User: What is the starting design, and how does it sit on its target?

Advisor: It is an antibody Fv directed at the bacterial protein BolA.

Target: MDAATVEALLQADLADCEFVVNGEGANYDITVVGDVFEGLRPVQRQQRVYAALSDTIASGDIHAVNIRTYTRAQWQQQSQG

Starting design: VH: EVQLVESGGGLVQPGGSLRLSCAASEFTISNYKMSWVRQAPGKGLEWVSVILTSGLTYYADSVKGRFTISRDNSKNTLYLQMNSLRAEDTGVYYCARNNIFYLDYWGQGTLVTVSS VL: DIQMTQSPSSLSASVGDRVTITCQASQDKGLLVNWYQQKPGKAPKLLIFDTSPLQTGVPSRFSASGSGTDFTFTISSLQPEDIATYYCHQNDSKSSTFGQGTRLEIK

Folding the sequences together gives this model.
Amino acid sequence: MDAATVEALLQADLADCEFVVNGEGANYDITVVGDVFEGLRPVQRQQRVYAALSDTIASGDIHAVNIRTYTRAQWQQQSQG
Amino acid sequence: EVQLVESGGGLVQPGGSLRLSCAASEFTISNYKMSWVRQAPGKGLEWVSVILTSGLTYYADSVKGRFTISRDNSKNTLYLQMNSLRAEDTGVYYCARNNIFYLDYWGQGTLVTVSS
Amino acid sequence: DIQMTQSPSSLSASVGDRVTITCQASQDKGLLVNWYQQKPGKAPKLLIFDTSPLQTGVPSRFSASGSGTDFTFTISSLQPEDIATYYCHQNDSKSSTFGQGTRLEIK
């Protein structure tokens, strides 16, 4: 699995989000920014992102992912340098 | 400080090709989305292409099929291969570091002139 | 695709004046809108990102706000060094759109 394929899967399921995907093989670091996360608790945010990758995790093509999620407001706040 | 330095612009006839380079310093190019933006003489800014951290690429409709964005991570360098050039491709080409929603650092630009 | 319509296309003002530039998006997609300054013969420079935060080193006389489809950029007290063209901009993974620009001159 490569990062381009991982991001394509994320884009297909989370159409109104922006992504930073790094990694190769079976291990990836994923940042997702989108307002789909408004009102979701941290576990729910993780589950929402995992849903986009569920088939590849089940097949074993992806073993480990680190996921960070932001609403656009949260991203705006942390972008102030 | 972050720097982006474009090169490879020049005069070319319609139908010709050019390859632009953008050398990055003080950051790792593969950790950011990278974009090309152009500006025709006396005109505004026009987005051309982006390469995402994952390696996915996207293009403006006006250049799709003719231009190819790529990068060489070992050289920390972004490229734009421009084929089948047209007069309307004339302009200054900037590379820019893309921080998801905005372009925070820009190069100085390189001039491409497509003329007979 | 989202279009960004910027207004006015040119504007002339005196030192000390309050200057306002507007930008209208063709769709309400929860956009974050950025503002760039381009001085004659130079590359664009980011002033404001994600609708309102100022980039490091940008003077406090610059500000911006907006939501939905309507975005504004303001210079509270125009200075001679503010002669430039200003662009609004939205950006996503698949495309990017700039306004057509506003050329600002000092009387």

Every structure and change in binding here is predicted, with nothing measured. Numbering is sequential along each chain; H: and L: mark the antibody's heavy and light chains, and unprefixed residues are the target's.

From CDR-H3, H:Ile100 and H:Phe101 lie against a patch formed by strand residues Glu18, Val20 and Val33, with Arg72 and Trp75. CDR-H2 meets the helix bearing Ala4, Glu7 and Gln11, while CDR-L2 follows the helix bearing Gln76, Ser79 and Gln80. Glu18 also forms a salt bridge with H:Lys33. Each trial is compared with the working design, the best so far.

User: What happens with L:F49L and L:S93G?

Advisor: Predicted binding is sharply reduced, and the antibody cannot be placed reliably. Originally, framework residue L:Phe49 rests against Ser79, and L:Ser93 in CDR-L3 hydrogen-bonds to Glu18 through backbone and side chain. Losing either the ring or the hydroxyl could be responsible.

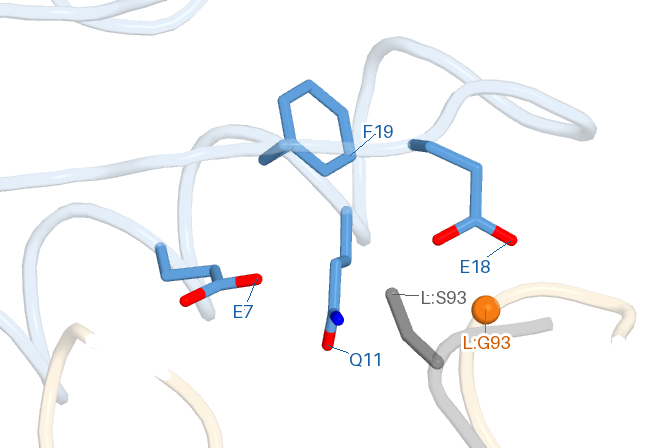
L:S93G near Glu18 and Phe19, with the old side chain gray, the new orange and target residues blue. These views use one predicted model apiece and draw its polar contacts as dashes; the text follows the consensus of the predictions, so the two can differ.

User: And H:T53N?

Advisor: Predicted binding is essentially unchanged. H:Thr53 in CDR-H2 leans on Val20 and hydrogen-bonds to the Val21 backbone, whereas asparagine only grazes that strand. Those contacts seem dispensable.

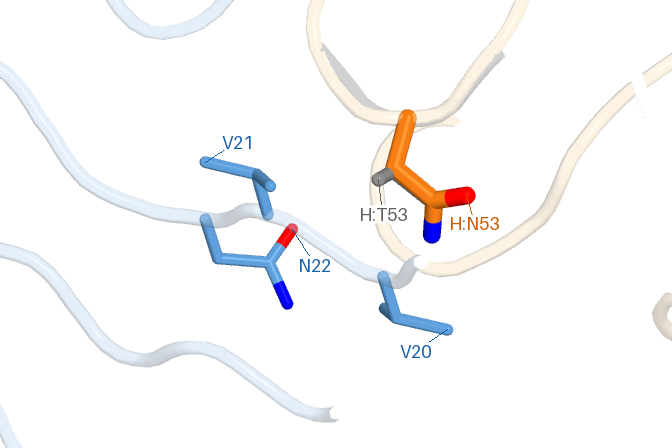
H:T53N beside Val20, Val21 and Asn22.

User: What does L:S52Y do?

Advisor: The predicted effect is neutral. This CDR-L2 position trades a hydrogen bond to Gln76 for a ring lying against it, so there appears to be room for bulk but no reward.

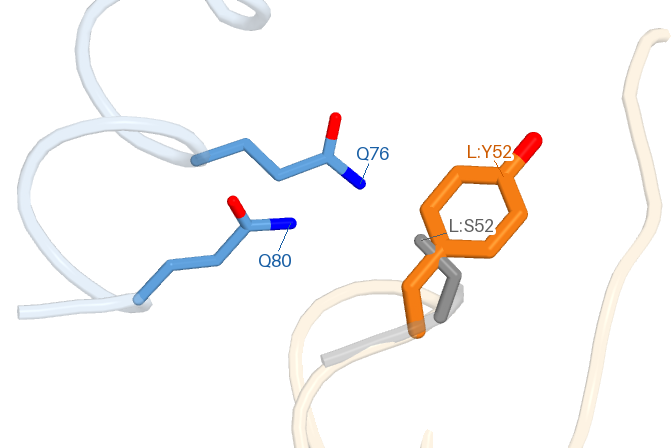
L:S52Y with Gln76 and Gln80.

User: What about L:S52G?

Advisor: The modelled interface is again about as good. Glycine gives up the hydrogen bond and hardly reaches Gln76, suggesting that the serine contributes little.

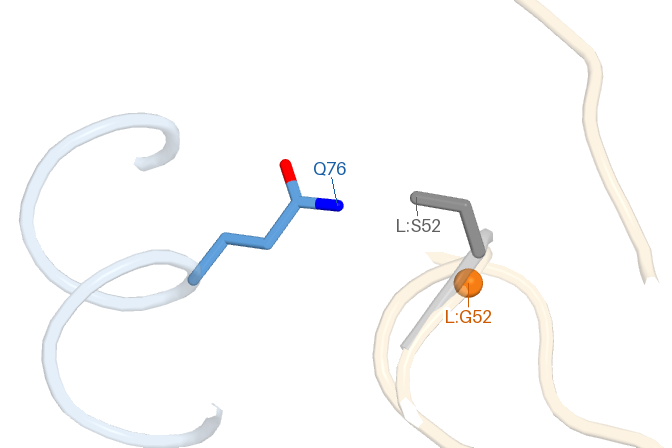
L:S52G next to Gln76.

User: How do H:L56I and L:G30N fare?

Advisor: Together they are predicted to boost binding, and both enter the working design. H:Ile56 in CDR-H2 covers Ala4 and Glu7 as leucine does. In CDR-L1, where glycine offers only a backbone hydrogen bond to Arg72, L:Asn30 hydrogen-bonds to Asp35. An amide donor suits that carboxylate and may explain the gain, though neither swap is tested alone.

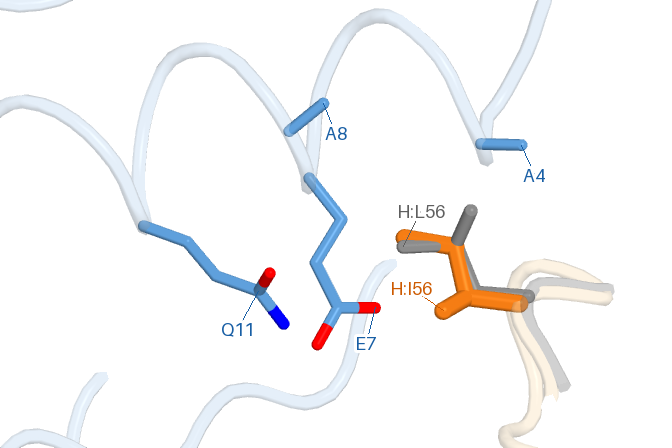
H:L56I among Ala4, Glu7, Ala8 and Gln11.

User: What comes of H:F101Y with L:N30Y?

Advisor: The modelled interface deteriorates. H:Tyr101 keeps phenylalanine's contacts with Glu18, Val33, Arg72 and Trp75. L:Tyr30 has a backbone hydrogen bond to Arg72 but loses Asp35, and new contacts from L:Leu32 to Arg72 and L:Phe49 to Gln80 do not compensate. The cost could be the lost bond or a hydroxyl added to a largely nonpolar patch.

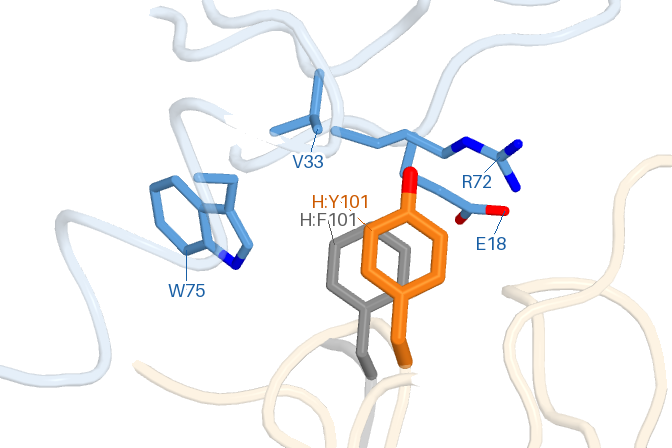
H:F101Y amid Glu18, Val33, Arg72 and Trp75.

User: And H:S54R with H:I100W?

Advisor: These are predicted to destabilize the complex severely, leaving no trustworthy arrangement. H:Ser54 in CDR-H2 normally nestles against Ala3 and Glu7, hydrogen-bonding to Glu7 and the Ala4 backbone, while H:Ile100 fits against Glu18, Val20 and Trp75. Both replacements are much larger, so crowding at either site is plausible.

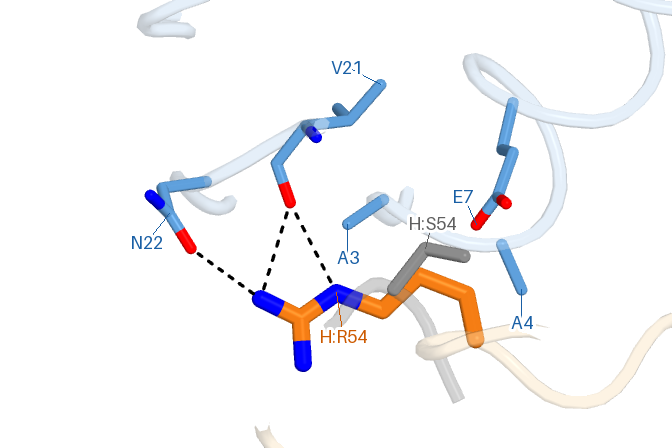
H:S54R near Ala3, Ala4 and Glu7.

User: What if the swaps are H:Y58S and L:D92R?

Advisor: Predicted binding stays about level. Serine loses the hydrogen bond from H:Tyr58 in CDR-H2 to Gln11. In CDR-L3, arginine removes the negative charge of L:Asp92 near Glu18, but only skims that residue. A loss and a gain may cancel, or both may be minor.

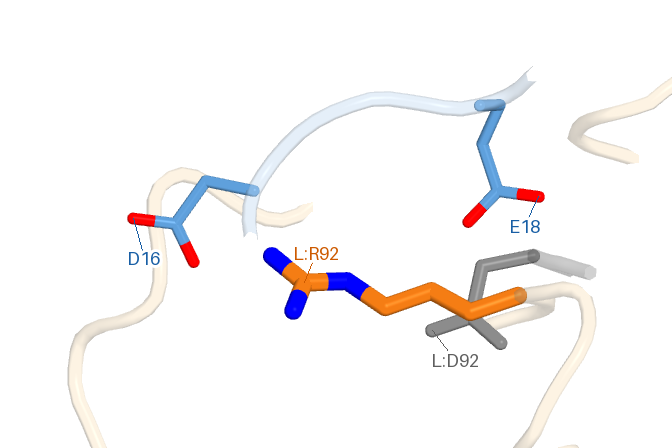
L:D92R with Asp16 and Glu18.

User: How does H:I100P turn out?

Advisor: The predicted effect is strongly negative. Proline retains Glu18 and Trp75 but loses Val20, and neighbouring H:Phe101 comes away from Trp75. The light chain's contacts shift too, with L:Asp50 gaining a salt bridge to Arg72 and losing its backbone bond to Gln76. Isoleucine probably both fills the hydrophobic patch and allows a loop shape that seats H:Phe101.

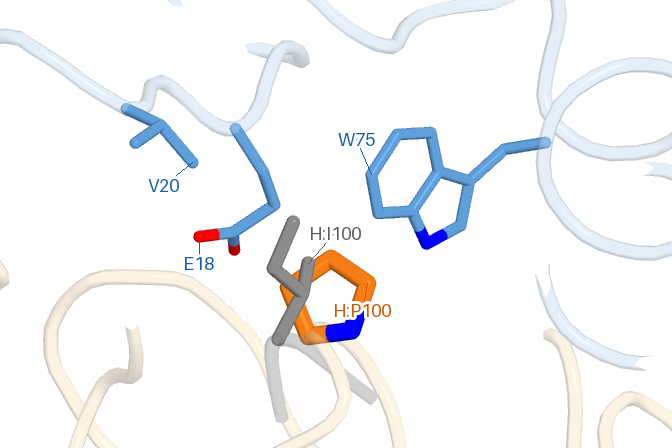
H:I100P against Glu18, Val20 and Trp75.

User: What about H:F101A and L:L32F?

Advisor: The pair is predicted to diminish binding greatly, and no dependable structure emerges. Alanine removes the ring spanning Glu18, Val33, Arg72 and Trp75, while phenylalanine enlarges a CDR-L1 residue that only brushes Arg72 and Gln76. The missing ring is the likelier cause, but crowding could contribute.

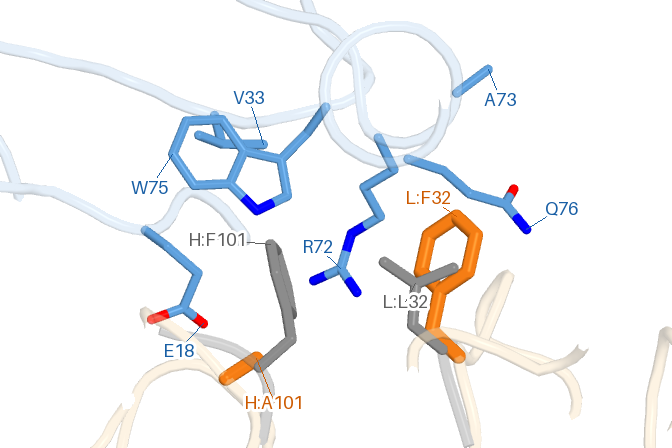
H:F101A and L:L32F laid onto the earlier pose, near Val33, Arg72, Trp75 and Gln76.

User: What does H:S30D do?

Advisor: Predicted binding is practically unchanged. Serine and aspartate at this CDR-H1 position both make only marginal contact with Asn22, so the added charge probably has little to act on.

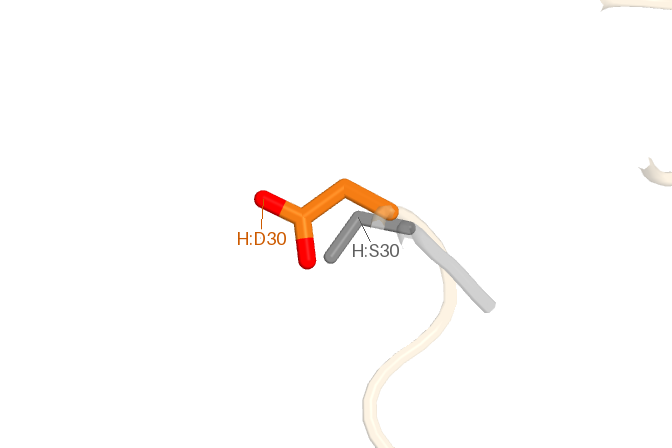
H:S30D, with no target residue near enough to draw.

User: And H:S54N with L:D50L?

Advisor: Predicted binding falls steeply, and the antibody's placement becomes uncertain. In the working design, L:Asp50 in CDR-L2 hydrogen-bonds to Ser79 and, through its backbone, to Gln76. Leucine cannot supply the side-chain bond, and asparagine may be too large for H:Ser54's place by Ala3 and Glu7. Their shares cannot be separated.

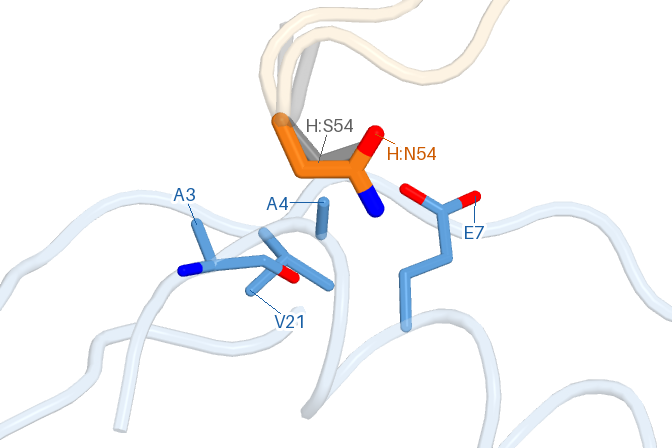
H:S54N laid onto the earlier pose, beside Ala3, Ala4 and Glu7.

User: How do L:L31W and L:S93K fare?

Advisor: Their predicted effect is negative. Tryptophan in CDR-L1, like leucine, scarcely meets Arg72. L:Lys93 keeps the backbone bond to Glu18, loses serine's side-chain bond, and reaches Gln11 and the backbone of Leu14, Ala15 and Cys17. Meanwhile CDR-H2 shifts, with H:Thr53 leaving Val20 and Val21 for Glu7, and H:Ser54 leaving Ala3 for Ala8. The lysine's new contacts may come at the expense of the overall fit, though tryptophan could share the blame.

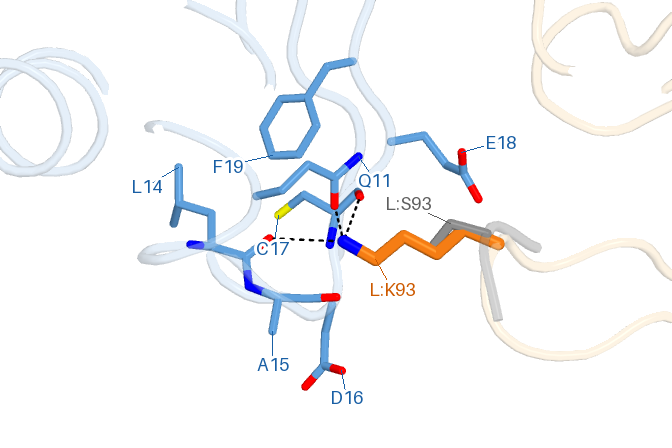
L:S93K with Gln11, Leu14, Ala15, Cys17 and Glu18, the old binder laid onto the new pose.

User: What happens with L:F49Y?

Advisor: The modelled interface neither improves nor deteriorates appreciably. The ring stays against Ser79, and its hydroxyl adds a hydrogen bond to that residue's backbone. Such a bond may merely replace one with water.

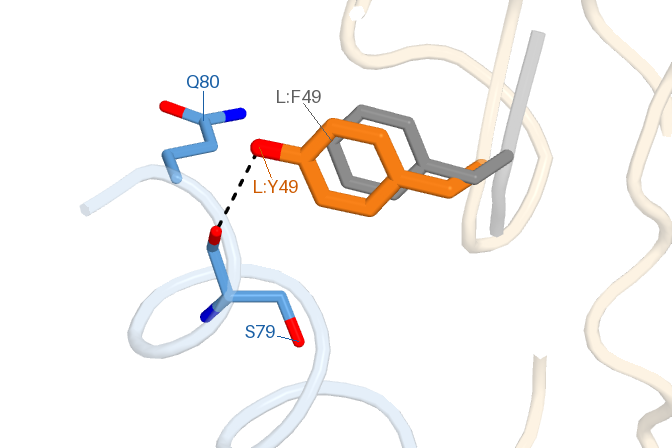
L:F49Y beside Ser79 and Gln80.

User: What about H:F101D and L:S93E?

Advisor: They are predicted to destabilize the complex heavily, with no credible binding mode. They remove the ring against Trp75 and the hydroxyl bonded to Glu18, putting carboxylates at positions that both face Glu18. Charge repulsion and lost packing are each plausible causes.

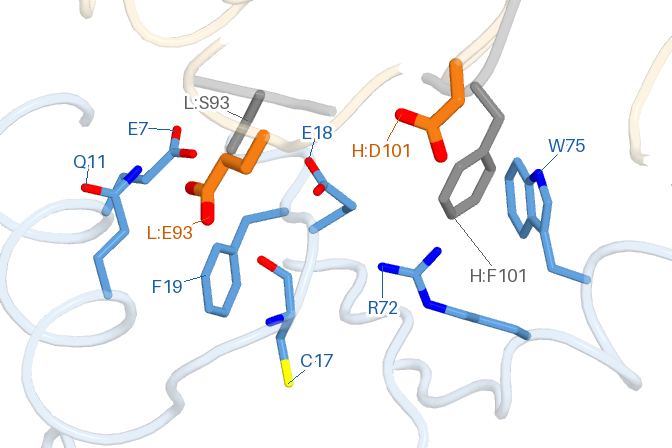
H:F101D and L:S93E laid onto the earlier pose, around Glu18, Arg72 and Trp75.

User: And H:T53E?

Advisor: Predicted binding is improved, so the swap joins the working design. Glutamate still rests on Val20 but lacks threonine's bond to the Val21 backbone. H:Lys33 in CDR-H1 exchanges its Glu18 salt bridge for a hydrogen bond to the Phe19 backbone. These contacts do not clearly explain the gain.

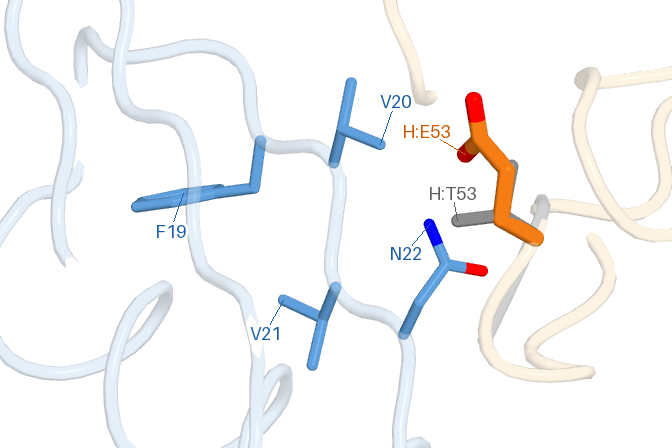
H:T53E along Phe19, Val20, Val21 and Asn22.

User: What comes of L:N30L with L:D50S?

Advisor: The modelled interface deteriorates drastically, and the chains find no convincing fit. Leucine cannot reproduce L:Asn30's hydrogen bond to Asp35, and serine may be too short to replace L:Asp50 against Gln76 and Ser79. Either loss could matter.

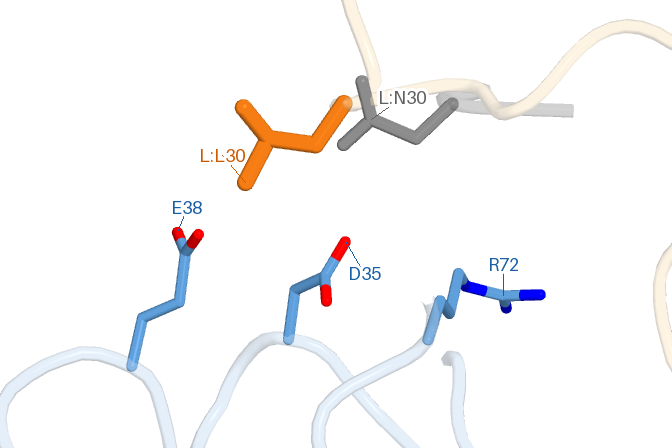
L:N30L near Asp35, Glu38 and Arg72.

User: How do L:P53G and L:D92S turn out?

Advisor: They are predicted to stabilize the complex, and both are kept. Glycine in CDR-L2 largely gives up proline's contact with Gln80, but L:Phe49 now meets Gln80, and L:Asp50 gains a backbone bond to it while lying less closely against Gln76. L:Ser92 removes the like charge beside Glu18 and hardly contacts it. A more flexible loop or relieved repulsion could account for the gain.

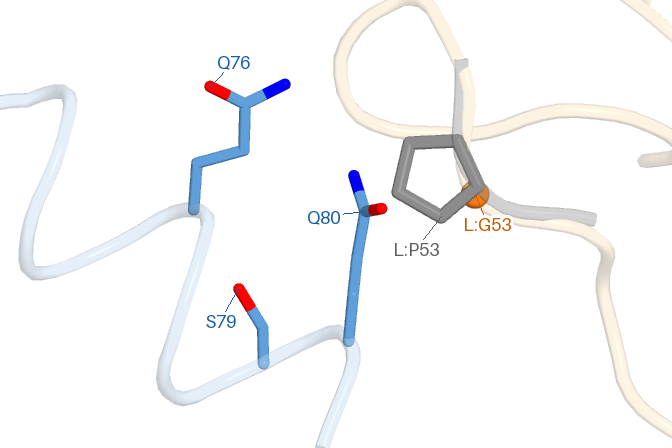
L:P53G with Gln76, Ser79 and Gln80.

User: Which design is best overall?

Advisor: The one carrying H:T53E, H:L56I, L:G30N, L:P53G and L:D92S. Its predicted binding is far better than the starting design's, and its interface is modelled with confidence.

Final design: VH: EVQLVESGGGLVQPGGSLRLSCAASEFTISNYKMSWVRQAPGKGLEWVSVILESGITYYADSVKGRFTISRDNSKNTLYLQMNSLRAEDTGVYYCARNNIFYLDYWGQGTLVTVSS VL: DIQMTQSPSSLSASVGDRVTITCQASQDKNLLVNWYQQKPGKAPKLLIFDTSGLQTGVPSRFSASGSGTDFTFTISSLQPEDIATYYCHQNSSKSSTFGQGTRLEIK

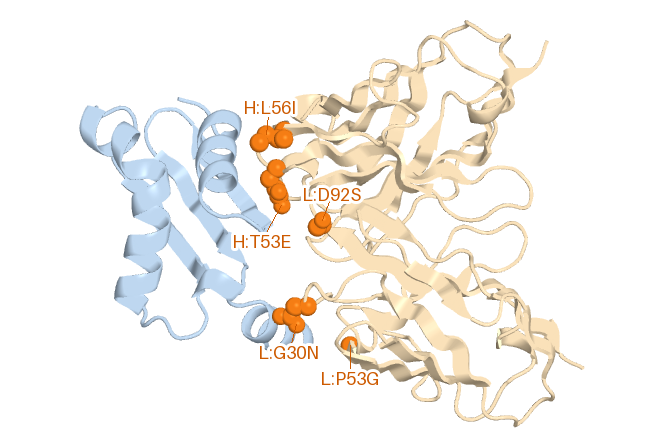
The whole final complex, with the target pale blue, the binder pale orange and side chains that differ from the start as orange spheres.

User: What does this target want from a binder?

Advisor: The predictions favor a hydrophobic centre, with H:Ile100 and H:Phe101 covering Val20, Val33 and Trp75. Around it they favor compact polar partners: H:Ser54 for Glu7, L:Ser93 for Glu18, L:Asn30 for Asp35 and L:Asp50 for the Gln76 to Gln80 helix. Glutamate is preferred at H:53. The best design also has isoleucine at H:56, an aromatic ring at L:49, glycine at L:53 and neutral serine at L:92, while H:30 and L:52 tolerate the changes tried.

The predictions argue against proline at H:100. They also disfavor losing the ring at H:101, enlarging H:54, putting acidic side chains beside Glu18 and replacing the polar partners with hydrophobic ones, although those lessons come from paired swaps and are less certain.